The target is a bifunctional aromatase (cyclase/dehydratase) from Actinomycetes.

Target sequence: MTETVVPGTIGELRARVEQFYAAQMRLLDSGEAEAWADTFTEDAVFSANGRSEPTRGRTAIAAAARLTSAELGAAGRIRRHWIGMSAVEPAGDGTVRVASYALIIETEVGGSPKVLMSTTCDDVLVDDGGLRVRHRVVARDDIAS

Starting minibinder: MLLAADVTEEDVANFLFLYNLVRSDPTYDAATVAIFERMYRYYRRGDYRRMKRLYRDMIDLGI

Predicted structure:
Amino acid sequence: MTETVVPGTIGELRARVEQFYAAQMRLLDSGEAEAWADTFTEDAVFSANGRSEPTRGRTAIAAAARLTSAELGAAGRIRRHWIGMSAVEPAGDGTVRVASYALIIETEVGGSPKVLMSTTCDDVLVDDGGLRVRHRVVARDDIAS
Amino acid sequence: MLLAADVTEEDVANFLFLYNLVRSDPTYDAATVAIFERMYRYYRRGDYRRMKRLYRDMIDLGI
Repeated sequence: MTETVVPGTIGELRARVEQFYAAQMRLLDSGEAEAWADTFTEDAVFSANGRSEPTRGRTAIAAAARLTSAELGAAGRIRRHWIGMSAVEPAGDGTVRVASYALIIETEVGGSPKVLMSTTCDDVLVDDGGLRVRHRVVARDDIAS
Repeated sequence: MLLAADVTEEDVANFLFLYNLVRSDPTYDAATVAIFERMYRYYRRGDYRRMKRLYRDMIDLGI
């Protein structure tokens, strides 16, 4: 047969992206702030509507996650970041653009889960020995654009 | 209970908890320490809205 499945097909890329996000969000949700920040490039930019300034660089991303994790632990609250419905588009320059929905479910220990936030998440991923986020833009649905 | 528009006693308690954590742990970078010292100055003056605004800019993860 002359037809061969080409390595690096869009289906294979989607599977890599899905696995990356699954691992990434588990790091955030378990309070592994430095490991979570390592899933971003050193010079990554994380922006969101509702924040006055983007977060720049891996160090600042780690610090924010570490402090949030400490606050949640003290308050007896658990978050789960559900990212999905991802539309994956490889770019000509070797980066990958991913448009996703993300839901944050928060539960007080002993209580009922609630949807804390409904968002869209637009990422630029790079592959330099593994996928990393170079640029993340989050849009919270409760904040006007 | 509200201490000001959109600021609860829980908001202040959360800030103070993190402020003490940041102040007591030398591994936090100077920029993080500086932001929390600014929040603390607002807190001492009773300007809870500005304290909370700065807190949200730092801690609000959006994701």

All structures and outcomes here come from computational predictions of the interface, not from measurements.

## Candidate 1: L61T

L61T is predicted to make a looser binder than the parent sequence, meaning the best design so far (here, the starting one). The leucine, in the binder's C-terminal loop, rests against target A64, whereas threonine only grazes target R51 and M117. A smaller, more polar side chain probably buries less nonpolar surface. L61 stays.

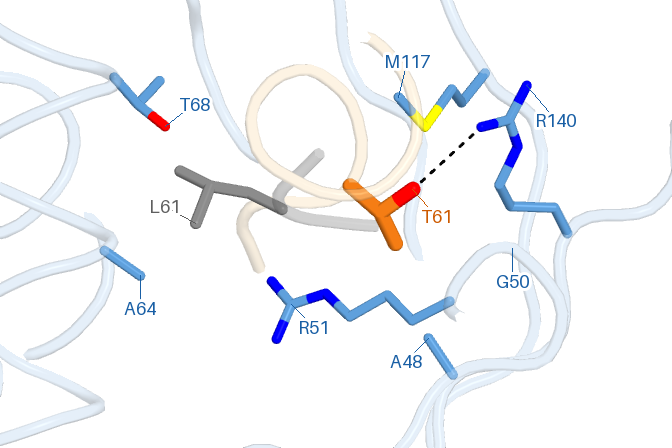
L61T, with the old side chain in gray, the new one in orange and target residues, including R51, A64 and M117, in blue. Only one of the repeated predictions is pictured each time, with dashes for its possible hydrogen bonds; the description keeps to bonds found in a majority of the models.

## Candidate 2: D57E and I63W

For D57E with I63W, the computed verdict is detrimental. In the parent sequence, D57 in helix 3 hydrogen-bonds to target S52 and, through its backbone, to target R51, while the terminal I63 lies against target H81, I104 and V138. The variant cannot be placed reliably on the target, so neither mutation can be singled out. Both are dropped.

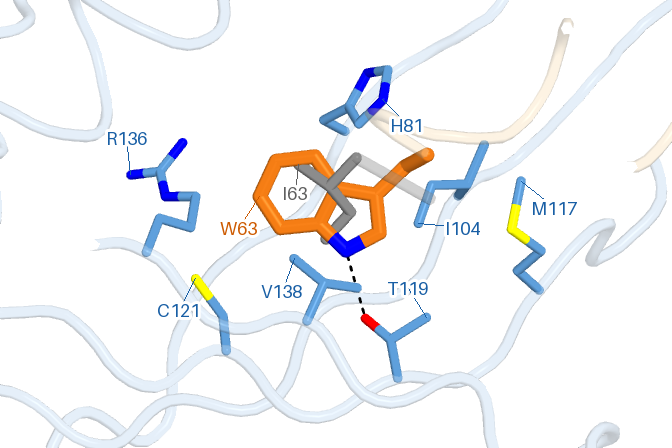
I63W near target H81, I104 and V138.

## Candidate 3: Y28F

If Y28F is made, binding is expected to be better. This residue sits in the loop after the binder's first helix, and either ring lies against target R66 and L67. The unchanged contacts don't explain the gain, though losing the hydroxyl may make the ring easier to bury. Y28F joins the parent sequence.

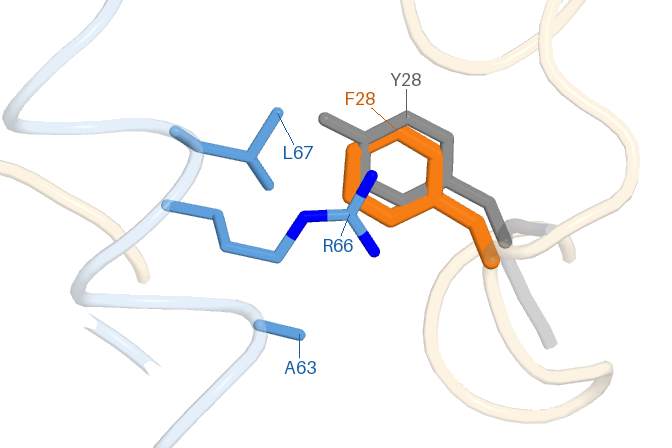
Y28F beside target A63, R66 and L67.

## Candidate 4: F17W and Y55H

Per the model, F17W with Y55H probably impairs recognition severely. Binder position 17, in helix 1, still covers target A70 and A74, and position 55, in helix 3, still hydrogen-bonds to target E71.

The differences lie elsewhere. Binder D60 gains a salt bridge to target R79, but binder N14 and D29 lose their packing against target E71 and T59, respectively, and binder D57 loses a hydrogen bond to target S52. The resized rings may disturb the wider fit, and neither is kept.

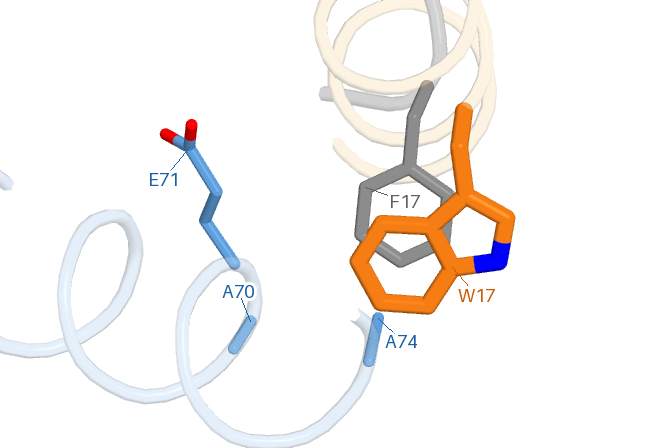
F17W with target A70, E71 and A74.

## Candidate 5: L21V, F28D and D57A

As a variant of the parent sequence, L21V with F28D and D57A is a much weaker predicted binder, with no dependable placement. Binder L21, in helix 1, only brushes target L67 and A70 to begin with. The other mutations put a charge where a ring meets target L67 and remove a side chain able to hydrogen-bond to target S52. Either could be costly, and all three are discarded.

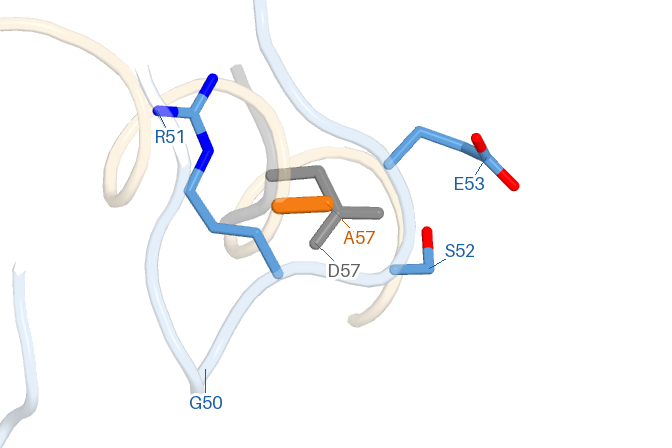
D57A laid onto the earlier design's pose, near target R51, S52 and E53.

## Candidate 6: L18F

L18F is predicted to make the binder far looser. In binder helix 1, leucine fits against target L67 and E71. Phenylalanine also reaches target A70, but the binder shifts: its E10 loses a salt bridge to target R77, and its N14 and F17 stop packing against target E71 and A70, respectively. The ring seems too bulky, so L18 remains.

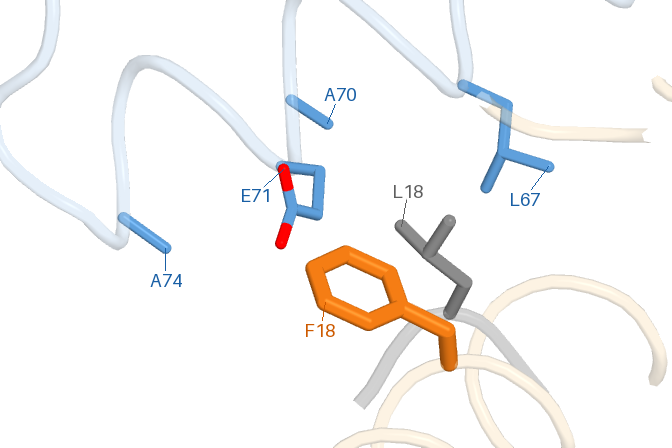
L18F among target L67, A70, E71 and A74.

## Candidate 7: F17N

The prediction for F17N comes back as detrimental. Phenylalanine covers target A70 and A74, while asparagine makes no lasting contact, presumably being too short and polar for this alanine patch. Binder L61 picks up target A48 and V138, but that does not compensate, and the mutation is dropped.

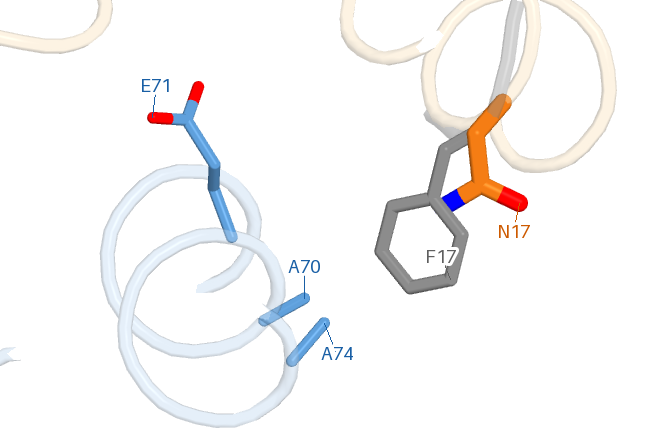
F17N beside target A70, E71 and A74.

## Candidate 8: D29T, D57Y and L61D

With D29T, D57Y and L61D, binding is expected to be much poorer, and no trustworthy pose emerges. In the parent sequence, loop residue D29 touches target T59, D57 holds target R51 and S52, and L61 skims target F46, A48 and R51. Bulk at binder position 57 or charge at 61 could be responsible, but the effects can't be separated. None carries forward.

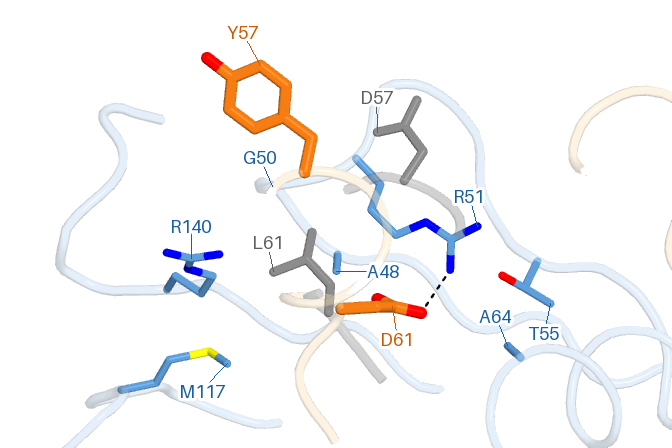
L61D and D57Y near target A48, R51, T55 and A64.

## Candidate 9: D57H

According to the model, D57H probably harms recognition greatly. Histidine keeps the backbone hydrogen bond to target R51 and leans on target E53, but gives up packing against target R51 and S52 and the hydrogen bonds to that serine. A compact carboxylate appears to suit this target loop better, so D57 stays.

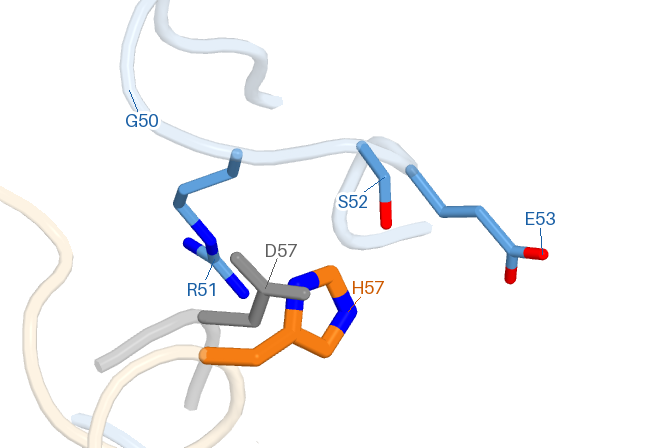
D57H at target G50, R51, S52 and E53.

## Candidate 10: D25A, D57E and L61I

The variant carrying D25A, D57E and L61I is modelled as a far weaker binder. D25A removes the binder loop's salt bridge to target R66, while the others lengthen the acid at 57 and move the branch at 61. Without a reliable pose, the cause stays open. The parent sequence is unchanged.

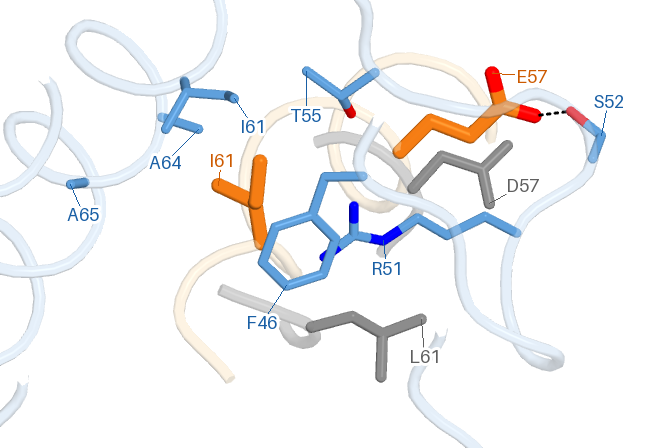
L61I and D57E near target F46, R51, S52 and T55.

## Candidate 11: E10W, F28E and R56Q

Together, E10W, F28E and R56Q are predicted to loosen binding sharply, leaving the pose uncertain. R56Q, in binder helix 3, removes a positive charge close to target R140, which should ease repulsion. However, E10W takes away the partner of target R77, and F28E again puts an acid beside the nonpolar target L67. Those costs may dominate, and the set is dropped.

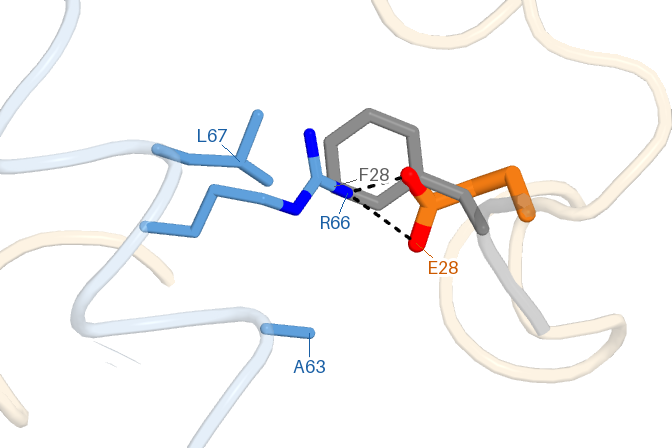
F28E with target A63, R66 and L67.

## Candidate 12: D29L and R56D

For D29L with R56D, the modelled verdict is strongly detrimental. Leucine replaces an acid beside target T59, and the charge reversal could in principle attract target R140. No convincing complex is found, so contacts can't explain the result. Neither mutation is retained.

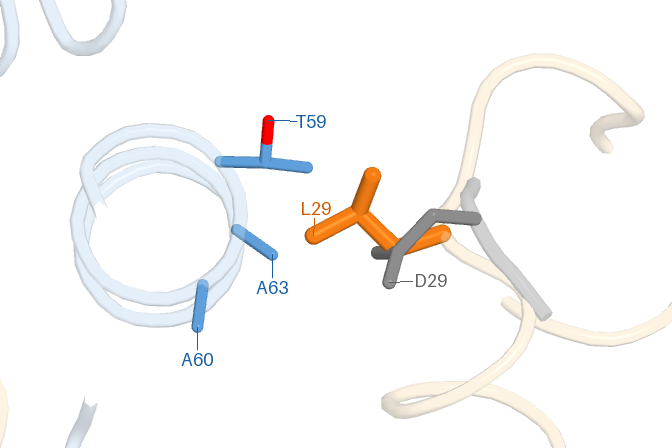
D29L laid onto the earlier design's pose, near target T59, A60 and A63.

## Candidate 13: D57E

If D57E is made alone, predicted binding is poorer. Glutamate preserves the hydrogen bonds to target R51 and S52 but no longer packs against the serine. Binder F28, D60 and G62 even gain contacts with target A63, M117 and H81, respectively, so contacts explain the loss poorly. The extra methylene may simply fit less snugly, and aspartate stays.

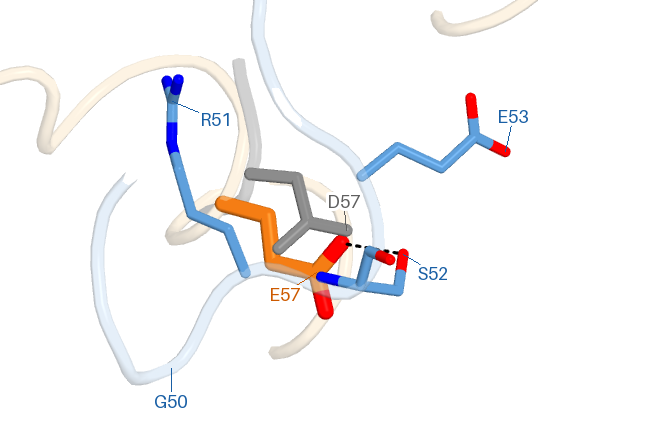
D57E beside target R51, S52 and E53.

## Candidate 14: F17I, D29S and R56P

Per the model, combining F17I, D29S and R56P probably damages recognition badly, with no settled pose. The first two shrink binder side chains that meet target A70, A74 and T59. Proline may also distort binder helix 3, since it lacks a backbone NH, but its effect isn't isolated. All are discarded.

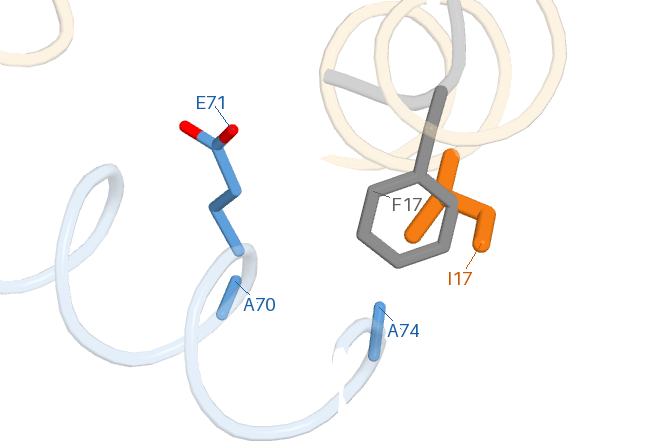
F17I near target A70, E71 and A74.

## Candidate 15: L18F and Y55W

Compared with the parent sequence, L18F with Y55W is a much weaker binder in the prediction. Tryptophan lies against target E71 without tyrosine's hydrogen bond. As with L18F alone, the binder shifts and helix 1 loses contacts with target R77, E71 and A70, suggesting the same crowding. New packing against target A60, A63 and L67 doesn't offset this, and the pair is dropped.

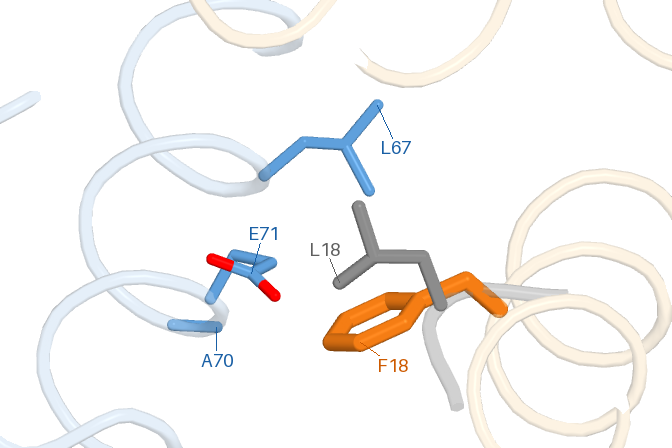
L18F with target L67, A70 and E71.

## Candidate 16: F36L

F36L is expected to make a far looser binder. In the parent sequence, F36 reaches from helix 2 to target L67, but with leucine the binder has no reliable placement. The ring plausibly completes the nonpolar cluster around target L67, and may support the binder's own fold. F36 stays.

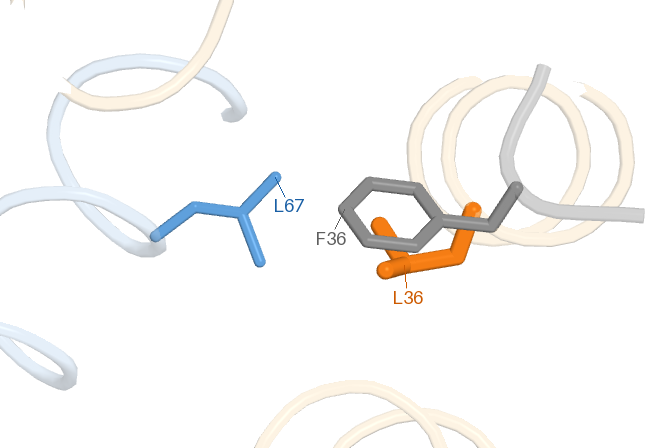
F36L next to target L67.

## Candidate 17: F17R, R53K and I63F

The computed verdict on F17R, R53K and I63F is beneficial. Binder F63 keeps target H81 and V138, trades target I104 for M25, L28, F46 and A102, and adds a backbone hydrogen bond to target H81. Nearby, binder D60 gains a backbone hydrogen bond to target R51, and binder L61 meets target T55.

Binder R17 retains only target A74, and binder position 53, in helix 3, has no persistent contact either way. Better filling of a largely hydrophobic pocket is a plausible explanation, though I63F is not tested alone. All three enter the parent sequence.

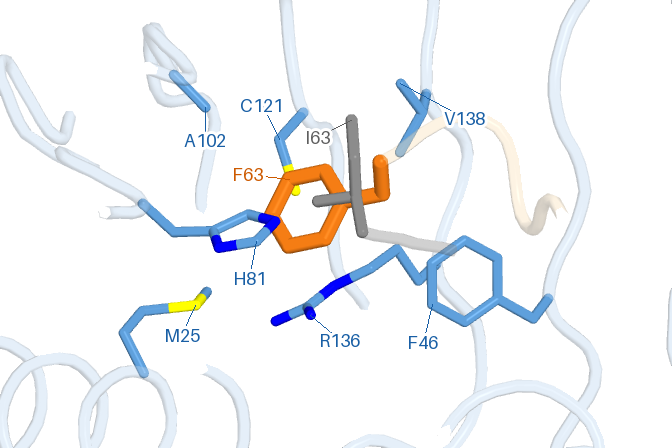
I63F among target M25, F46, H81, A102 and V138.

## Candidate 18: E10W and Y55F

If E10W and Y55F are made, binding is predicted to be far poorer. E10 has no steady partner in this parent sequence, and tryptophan finds target A75. Binder F55, lacking the hydroxyl, loses the hydrogen bond to target E71 and most of its packing there.

Despite new contacts with target E71, A63 and R79, the binder's tail loses its D60 backbone bond to target R51 and its L61 packing against target W36 and T55. Either mutation may contribute, and neither is kept.

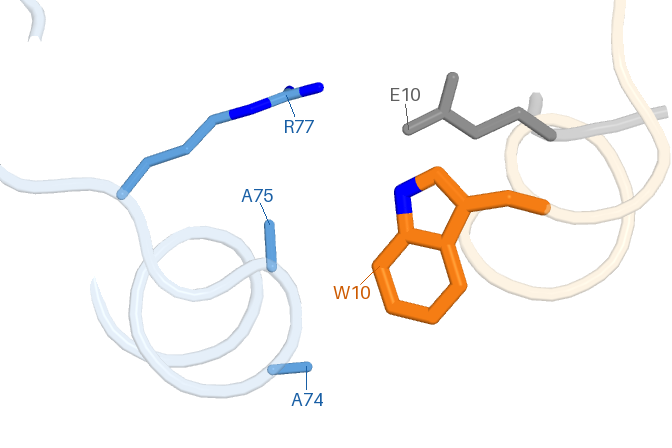
E10W near target A74, A75 and R77.

## Candidate 19: L2R and M58K

Per the model, L2R with M58K probably enhances recognition. In binder helix 3, methionine only skims target A63, A64 and L67, whereas lysine forms a salt bridge with target E53. Position 2, in the binder's N-terminal loop, has no lasting contact before or after.

The new charge pair may outweigh the loss of binder V22's packing against target L67 and binder I59's backbone bond to target T68, but the mutations aren't tested separately. Both are kept.

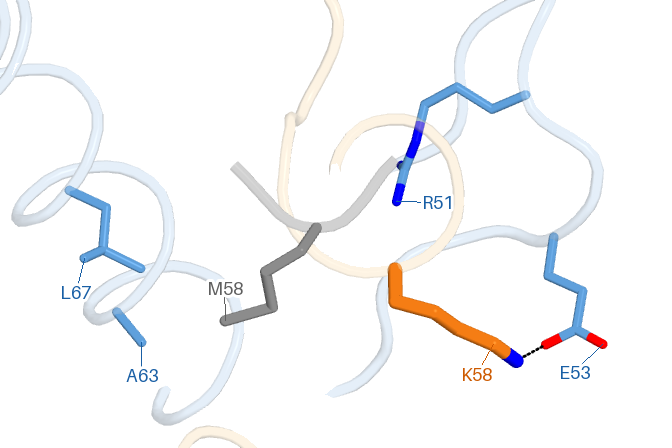
M58K with target R51, E53, A63 and L67.

## What the target wants

The best design overall combines L2R, F17R, Y28F, R53K, M58K and I63F. It is predicted to bind far better than the start, with a confidently modelled interface.

Final sequence: MRLAADVTEEDVANFLRLYNLVRSDPTFDAATVAIFERMYRYYRRGDYRRMKKLYRDKIDLGF

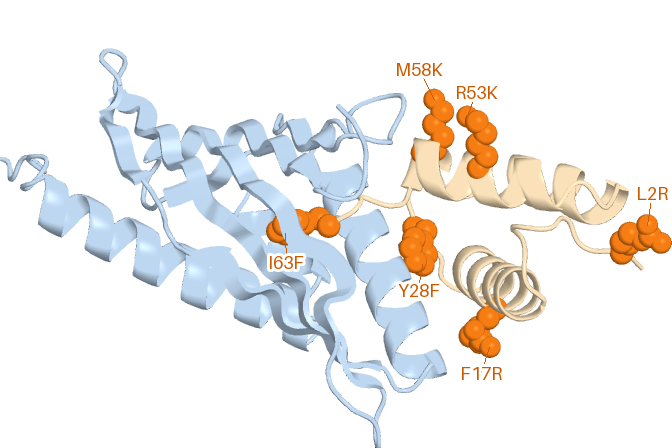
The final complex, with the target in pale blue, the binder in pale orange and side chains that differ from the start as orange spheres.

The predictions favor a nonpolar cluster around target L67, built from binder L18, F28, F36 and I59. Size and polarity both matter: leucine beats phenylalanine at 18, phenylalanine beats leucine at 36, and phenylalanine beats tyrosine at 28. They also favor a hydrophobic binder tail, with L61 against target W36, F46, T55 and A64, and F63 in the pocket around target H81.

Polar contacts surround these patches. Binder E10, D25 and K58 pair with target R77, R66 and E53, respectively, while binder N14 and T27 hydrogen-bond to target E71 and R66. Aspartate is preferred at binder position 57, although only its backbone bond to target R51 persists in the final model. Binder position 17 seems to need enough length to reach target A74.

In the binder, the predictions argue against extra bulk at 18, a longer or ring-bearing side chain at 57, and short polar residues at 17 or 61. Acids at 28, tryptophan at 63 and replacements for Y55 or R56 also fare poorly, though these are tested only alongside other mutations.